The target is a DUF982 domain-containing protein from Rhizobiaceae.

Target sequence: MSEVRFPSPIRVLSPGSSLIVSTVWEAVEYLKQWPSKRGSHYRIARQHCLDALDGLRSPRAAQASFITAVKTAGLLL

Starting minibinder: NKNLSKKEKEEEKYVKKKKREVFIIFAILDRIVDKNKAEGKDAKKDPDYKYYRKELFKVGKQAKFTDEQIDTILELLFD

Folding the sequences together gives this model.
């Protein structure tokens, strides 16, 4: 599968450490391990990241939605 | 890619089609999970869930997803 990269890396909180999320797939993996409540911003980020893997949404747009979700959940570093 | 052979272009087109189908099946599974949640039921016991989960793995392989990647996608359906 071709790698779909974000325009820039995103640093996020992980239990006991931090992670760098550089690709849409890495964002999907983080969403699987989502350490917070799965609210509306989580579901939007999920859909936009899957749309980007599908090729129906730009990586930049998926990044914006992922950042909003992690920021809102207090996970953005 | 203009430099791809005819065979490589057909394979690329096939894989792209199968990738689209993966996300269509995911959307079907998402609706099944939402329906079962609204009814207080375990979606994993729903025959429609079981059928489309199997289809997701089958089509996912054709789309060049690994089984681990399909498992990751499936885990997104549940809280």
């Amino acid at each position: 599968m071709s790698e779909v990269r974000f325009p820039s890396p995103i640093r996020v909180l992980s239990p006991g450490s931090s992670l760098i999320v550089s690709t849409v797939w890495e964002a999907v993996e983080y969403l699987k391990q989502w350490p917070s409540k799965r609210g509306s911003h989580y579901r939007i980020a999920r859909q936009h990241c899957l749309d980007a893997l599908d090729g129906l949404r730009s990586p930049r747009a998926a990044q914006a939605s992922f950042i909003t979700a992690v920021k809102t959940a207090g996970l953005l570093l | 890619n203009k430099n791809l052979s005819k065979k490589e272009k057909e394979e690329e087109k096939y894989v792209k089609k199968k990738k689209r189908e993966v996300f269509i099946i995911f959307a079907i599974l998402d609706r099944i999970v939402d329906k079962n949640k609204a009814e207080g039921k375990d979606a994993k016991k729903d025959p429609d869930y079981k059928y489309y989960r199997k289809e997701l793995f089958k089509v996912g392989k054709q789309a060049k997803f690994t089984d681990e990647q399909i498992d990751t996608i499936l885990e997104l359906l549940f809280d």

All structures and outcomes here are computed, so a prediction, not an assay, settles each verdict.

Trial 1 evaluates F23→N with F26→Q, and the result is predicted to be a far looser binder than the starting design, which remains the incumbent. Both phenylalanines sit on binder helix 1, where F23 lies against target L50, L53 and D54, and F26 against target R46 and L50. With amides in their place, the binder has no reliable placement on the target. The leucine patch probably needs nonpolar cover, though the two mutations cannot be judged separately.

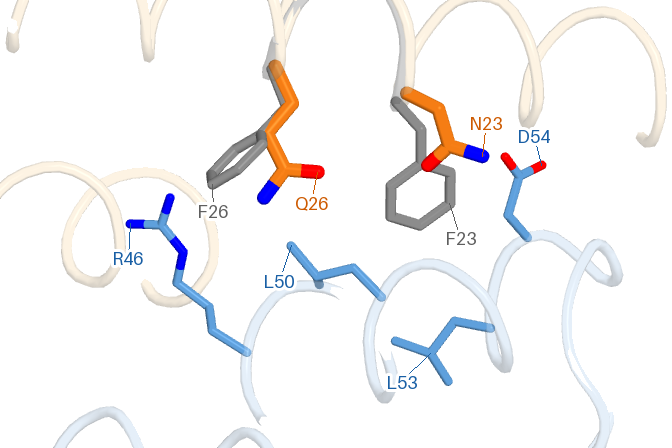
F23→N and F26→Q laid onto the earlier pose, with old side chains gray, new ones orange, and target R46, L50, L53 and D54 blue. Throughout, dashed lines are the polar contacts of just the one model drawn; only those that persist from model to model count as bonds in the text.

In trial 2, the variant with D30→E and L56→M has a predicted affinity that rises above the incumbent's. On helix 1, D30 forms salt bridges with target R43 and R46, while the longer E30 bridges only to R46 here, and binder F26 loses touch with R46. Binder position 56, on helix 2, has no consistent target contact as either residue. The acidic charge beside the arginines survives, but the contacts do not explain the gain. Both mutations are carried forward.

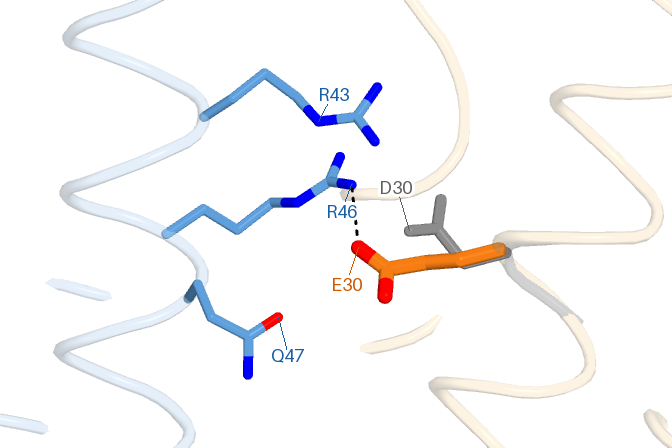
D30→E beside target R43, R46 and Q47.

A quick pass on F23→V with L77→E in trial 3: the pair seems to hurt predicted binding badly. F23 had covered target L50, L53 and D54, whereas L77 on helix 3 only grazed target R46, and the variant finds no dependable pose. Valine is nonpolar but may be too short to stand in for the ring. The new charge at 77 could also contribute.

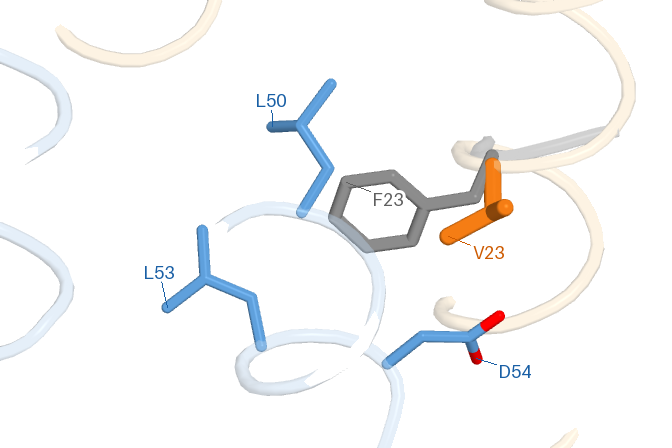
F23→V laid onto the earlier pose, with target L50, L53 and D54.

Introduce E30→R alone, as trial 4 does, and what you get is a steep decline in predicted binding. The glutamate that paired with target R46 becomes a positive residue, and the complex no longer takes a definite shape. Repulsion from target R46 and nearby R43 is the likely cause.

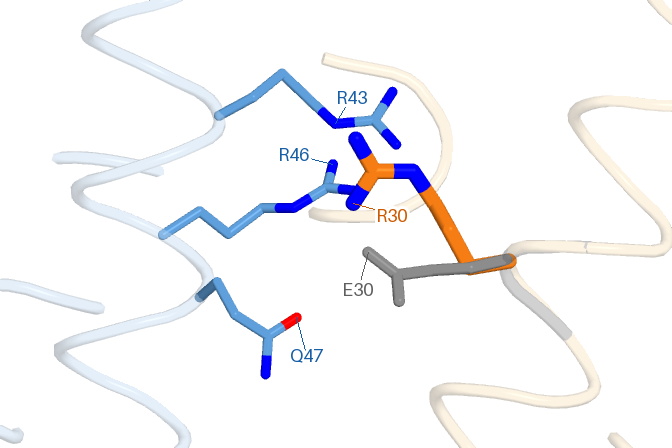
E30→R laid onto the earlier pose, with target R43, R46 and Q47.

Trial 5 tests K19→L, F26→L, E75→N and L76→F together, and the modelled binder is far looser than the incumbent. On helix 1, K19 had hydrogen-bonded to the backbone of target L53 and leaned on D54, and F26 had touched target L50. On helix 3, E75 had rested on target K32, while L76 had nestled among target L31, K32, R46 and L50, its backbone hydrogen-bonded to R46. No trustworthy pose remains, and with both helices altered, the loss cannot be assigned to one mutation.

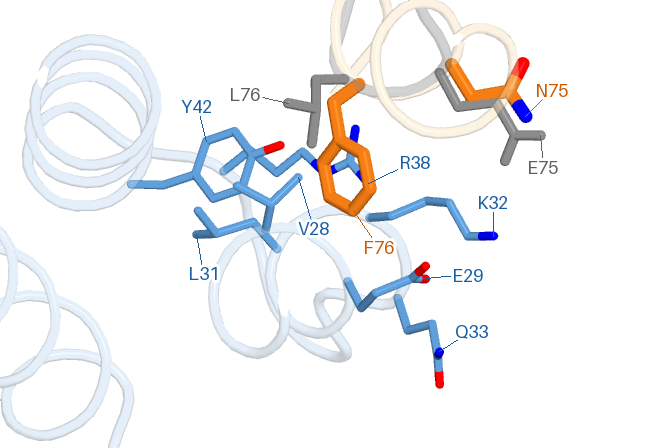
L76→F and E75→N laid onto the earlier pose, with target residues including V28, L31, K32 and Y42.

The computed affinity of trial 6's variant, T72→Q with F78→D, sinks far below the incumbent's. T72 on helix 3 had sat against target W25 and K32, and F78 in the terminal loop had made a backbone hydrogen bond to target R38. The variant cannot be placed with confidence. Aspartate could in principle make the same backbone bond, so the trouble may lie in losing the ring or in fitting a longer side chain at 72.

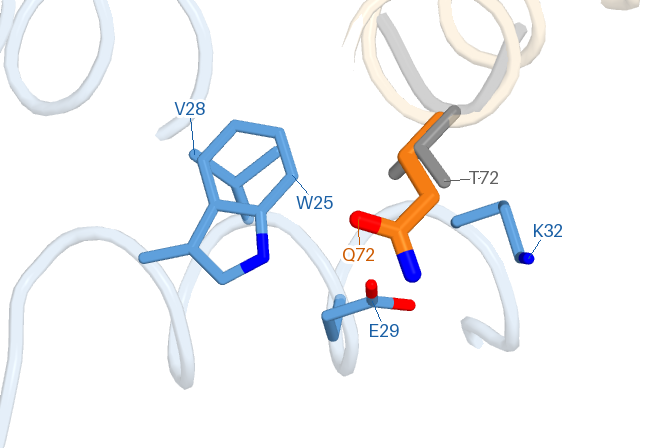
T72→Q laid onto the earlier pose, with target W25, V28, E29 and K32.

A quick look at F26→D with T72→I in trial 7: predicted binding seems to suffer greatly. The contacts of F26 with target L50, and of T72 with target W25 and K32, give way to an uncertain pose. A carboxylate against leucine is plausibly costly, but isoleucine also removes the hydroxyl at 72, and either change could matter.

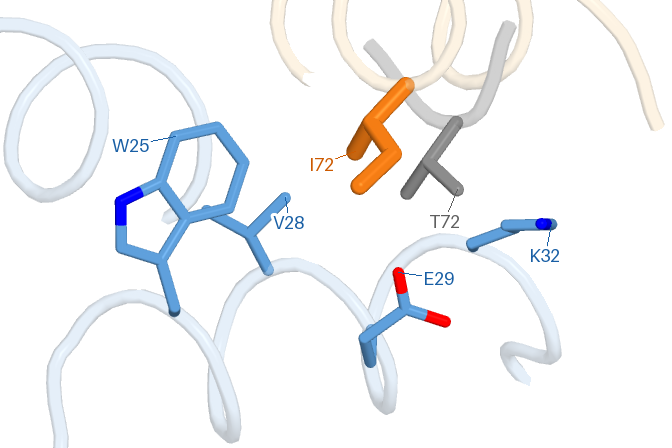
T72→I near target W25, V28, E29 and K32.

Make R20→F, F23→L, D34→N and K64→R in trial 8, and what follows is a large drop in expected binding. On helix 1, R20 had formed a salt bridge with target D54, hydrogen-bonded to its backbone and touched target L56, while D34 had paired with target R43. F23 had covered the leucine patch, and loop residue K64 had only brushed target M1. No convincing arrangement emerges. Removing charges at both ends of the helix's binding face while shrinking the residue at 23 may be too much, though no single cause is isolated.

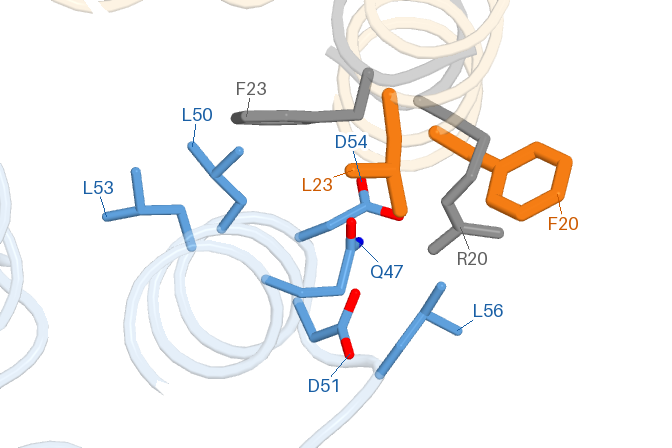
F23→L and R20→F with target residues including L50, L53, D54 and L56.

It is I24→H that is evaluated in trial 9, and the resulting binder is predicted to be tighter than the incumbent. Position 24 follows F23 on helix 1, yet neither isoleucine nor the more polar histidine keeps a contact with the target. The gain belongs to this mutation, but the contacts offer no reason for it. H24 joins E30 and M56 in the incumbent.

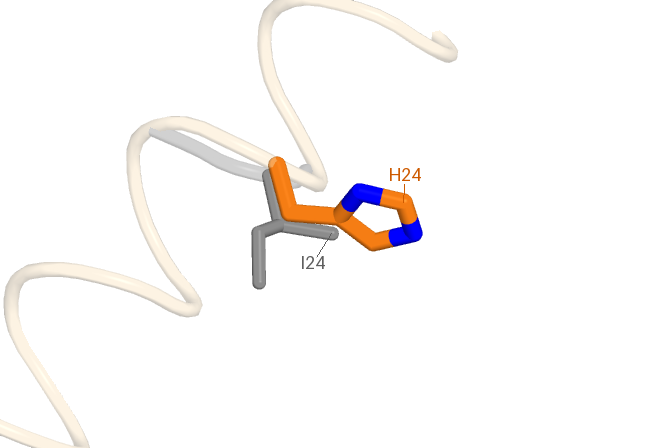
I24→H, with no target residue near enough to draw.

Trial 10 combines V22→F, A27→P, K37→A and D71→E, and the variant's predicted affinity climbs above the incumbent's. The first three lie on helix 1 and the last on helix 3, and none steadily touches the target before or after. Elsewhere, binder I73 now reaches target L50 as well as W25. Proline tends to bend a helix and phenylalanine adds bulk, so a small shift in how the helices sit is conceivable, but no mutation can be credited alone. All four are carried forward.

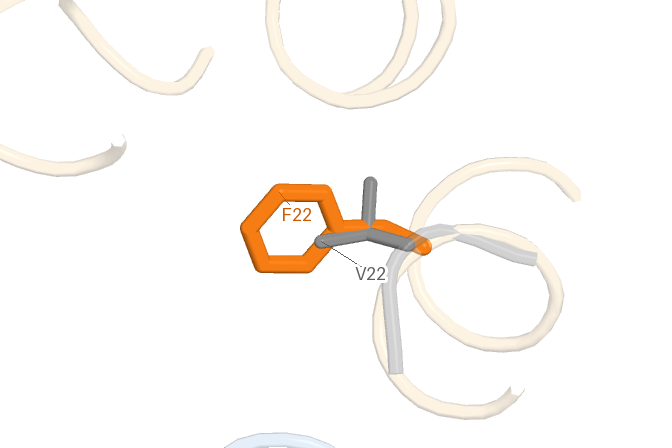
V22→F, with no target residue within drawing range.

A quick pass on F23→Y in trial 11: it seems to hurt predicted binding severely. Tyrosine still lies against target L50, L53 and D54, and the only contact lost is that of binder K19 with D54. That small difference hardly accounts for so large a fall. One possibility is that the added hydroxyl is poorly accommodated on a largely nonpolar patch that phenylalanine fits closely. F23 stays.

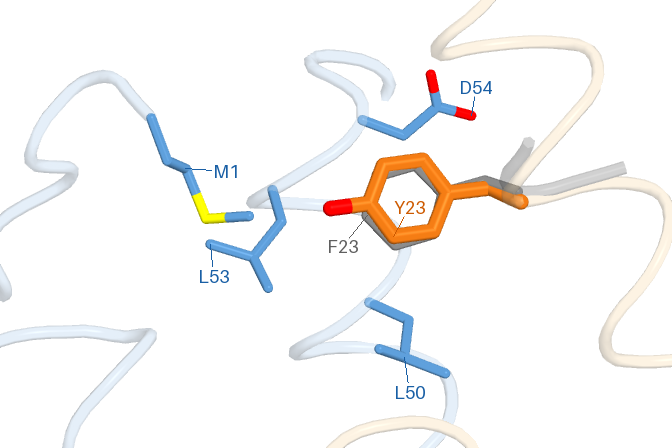
F23→Y with target M1, L50, L53 and D54.

Introduce E30→K, D34→R, I73→V and E75→D in trial 12, and you get a sharp decline in modelled binding. In the current incumbent, E30 bridges to both target R43 and R46, and D34 to R43. Their replacements each put a positive charge close to R46. The smaller V73 keeps target W25 but loses L50, while D75 preserves the salt bridge to target K32. Binder T72 gains contacts with target V28 and E29, and binder D79 settles against target R38, but on helix 1, K19 lets go of target L53 and D54, and F26 loses the R46 contact it had regained. Charge repulsion is the likeliest explanation, in line with E30→R alone.

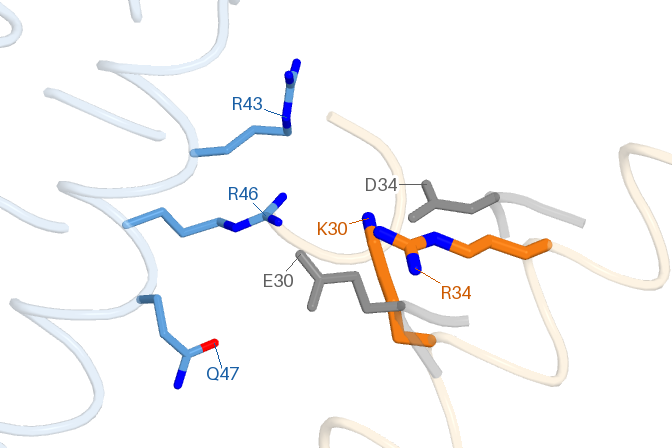
E30→K and D34→R with target R43, R46 and Q47.

Under evaluation in trial 13 is L76→Y, and the binder is predicted to hold the target far more loosely than the incumbent does. Leucine had fitted between target L31 and L50 and the side chains of K32 and R46, whose long stems offer nonpolar surface. With tyrosine, no reliable pose is found. The site probably cannot accommodate a larger, rigid ring with a polar tip.

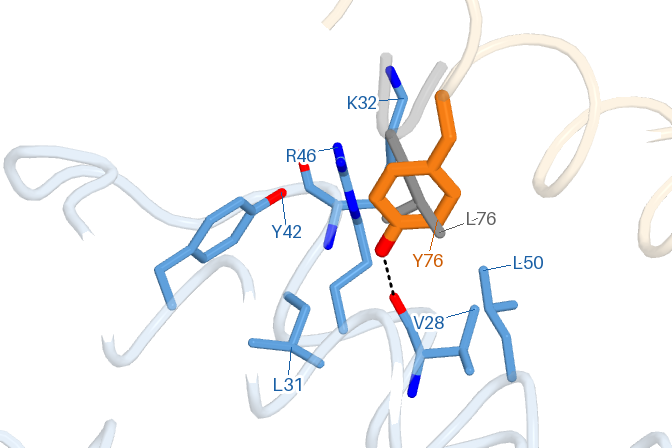
L76→Y among target V28, L31, K32, Y42, R46 and L50.

With K19→L and L76→V in trial 14, the expected affinity falls far below the incumbent's. K19 had engaged target L53 and D54, L76 had filled the site between target L31 and L50, and the variant's placement is unresolved. Leucine's side chain cannot donate lysine's hydrogen bond, and the shorter, beta-branched valine may underfill the site at 76. Either could be responsible.

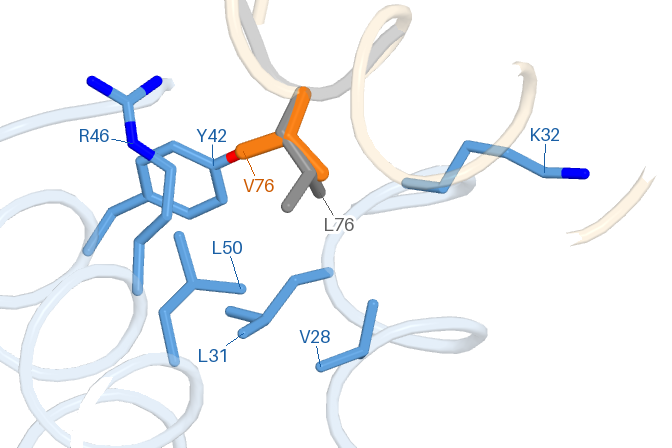
L76→V laid onto the earlier pose, with target V28, L31, K32, Y42, R46 and L50.

A quick check of R20→H with E30→Y in trial 15: the pair seems to hurt predicted binding. H20 still hydrogen-bonds to target D54 and touches target L56, and Y30 hydrogen-bonds to and lies along target R46, but neither forms its predecessor's salt bridges. Binder K19 loses target L53 and D54, and F26 loses target R46, while T72 gains a hydrogen bond to target E29. Neutral hydrogen bonds appear to be only a partial substitute for charge pairing.

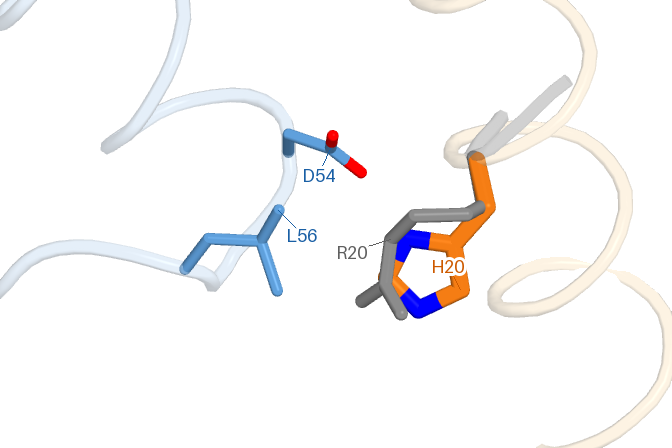
R20→H with target D54 and L56.

Put in L76→W for trial 16, and the result is a large decline in computed binding. Where leucine had been seated among target L31, K32, R46 and L50, tryptophan leaves the binder without a credible pose. Together with the tyrosine result, this suggests a site with little room for aromatic bulk.

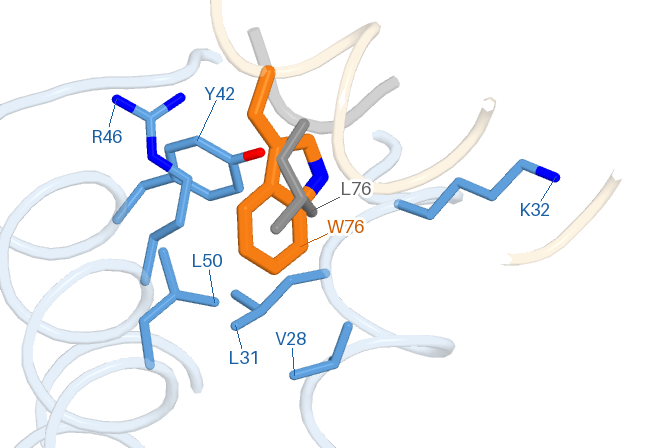
L76→W among target V28, L31, K32, Y42, R46 and L50.

Trial 17 evaluates D34→E, and the resulting binder is predicted to be looser than the incumbent. Aspartate had paired with target R43, but glutamate makes no lasting target contact despite having the same charge. Binder K19 also loses its hydrogen bond to target L53, and binder T72 trades target K32 for E29. The extra methylene probably carries the carboxylate out of position, so a swap that was accepted at 30 does not transfer to 34.

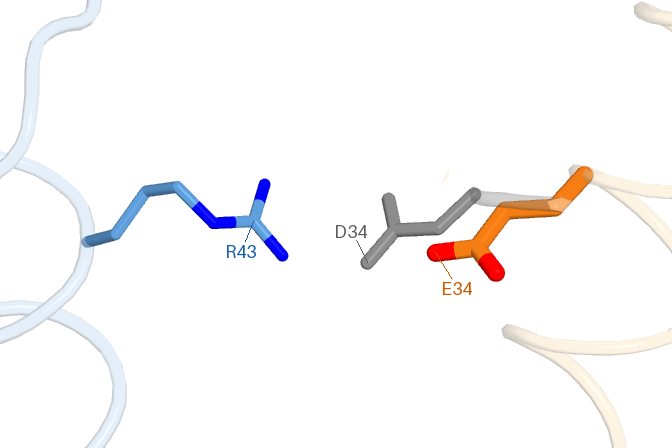
D34→E with target R43.

In trial 18, the Q69→V variant's predicted affinity stays about level with the incumbent's. Q69 on helix 3 rests against target W25, and valine keeps that contact while adding target M1. The tryptophan seems to accept either side chain, and the extra contact brings no clear benefit. Q69 is retained.

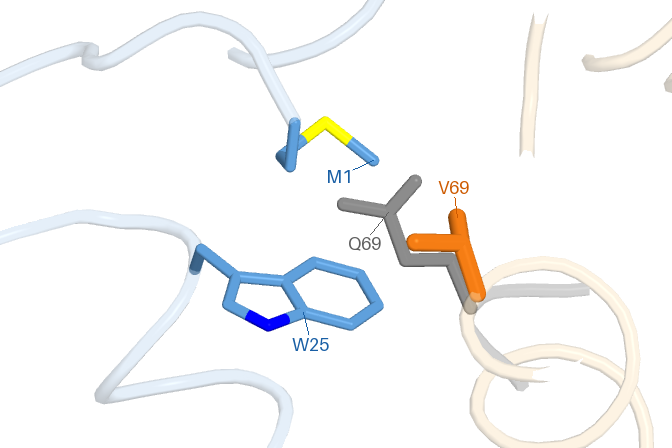
Q69→V with target M1 and W25.

The best design overall is the incumbent from trial 10, which carries V22→F, I24→H, A27→P, D30→E, K37→A, L56→M and D71→E. It is predicted to bind far better than the start, and its interface is modelled with confidence.

Final sequence: NKNLSKKEKEEEKYVKKKKREFFHIFPILERIVDKNAAEGKDAKKDPDYKYYRKEMFKVGKQAKFTDEQIETILELLFD

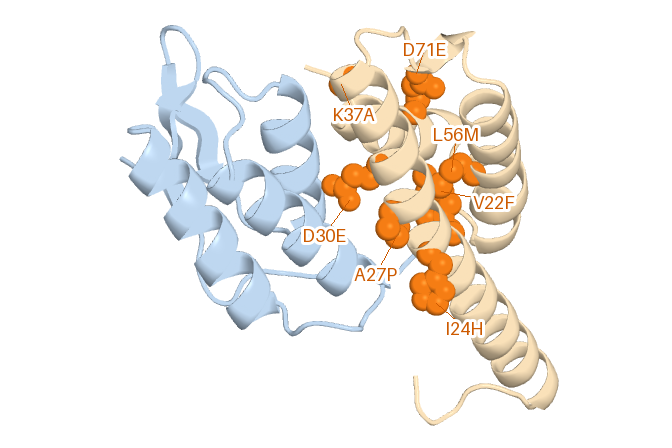
The whole final complex, with the target pale blue, the binder pale orange and the side chains that differ from the start as orange spheres.

The predictions favor a binder that covers the nonpolar surface around target L50 with closely fitted side chains: F23 and F26 from helix 1, and I73 and L76 from helix 3. Single mutations support phenylalanine at 23 and leucine at 76, while the evidence for 26 and 73 comes from contacts and combined mutations. Nearby, binder F65 meets target M1, and binder Q69, T72 and I73 meet target W25, with valine serving about as well at 69.

Around that core, the predictions favor complementary charges. Binder E30 and D34 supply acids for target R43 and R46, binder K19 and R20 engage the region of target L53 and D54, and binder E75 and D79 pair with target K32 and R38, respectively. The changes to avoid are a positive charge facing the target arginines, a longer acid at 34, tyrosine at 23 and large rings at 76. Every predicted gain leaves the core residues and interface charges in place and includes mutations at positions with no steady target contact.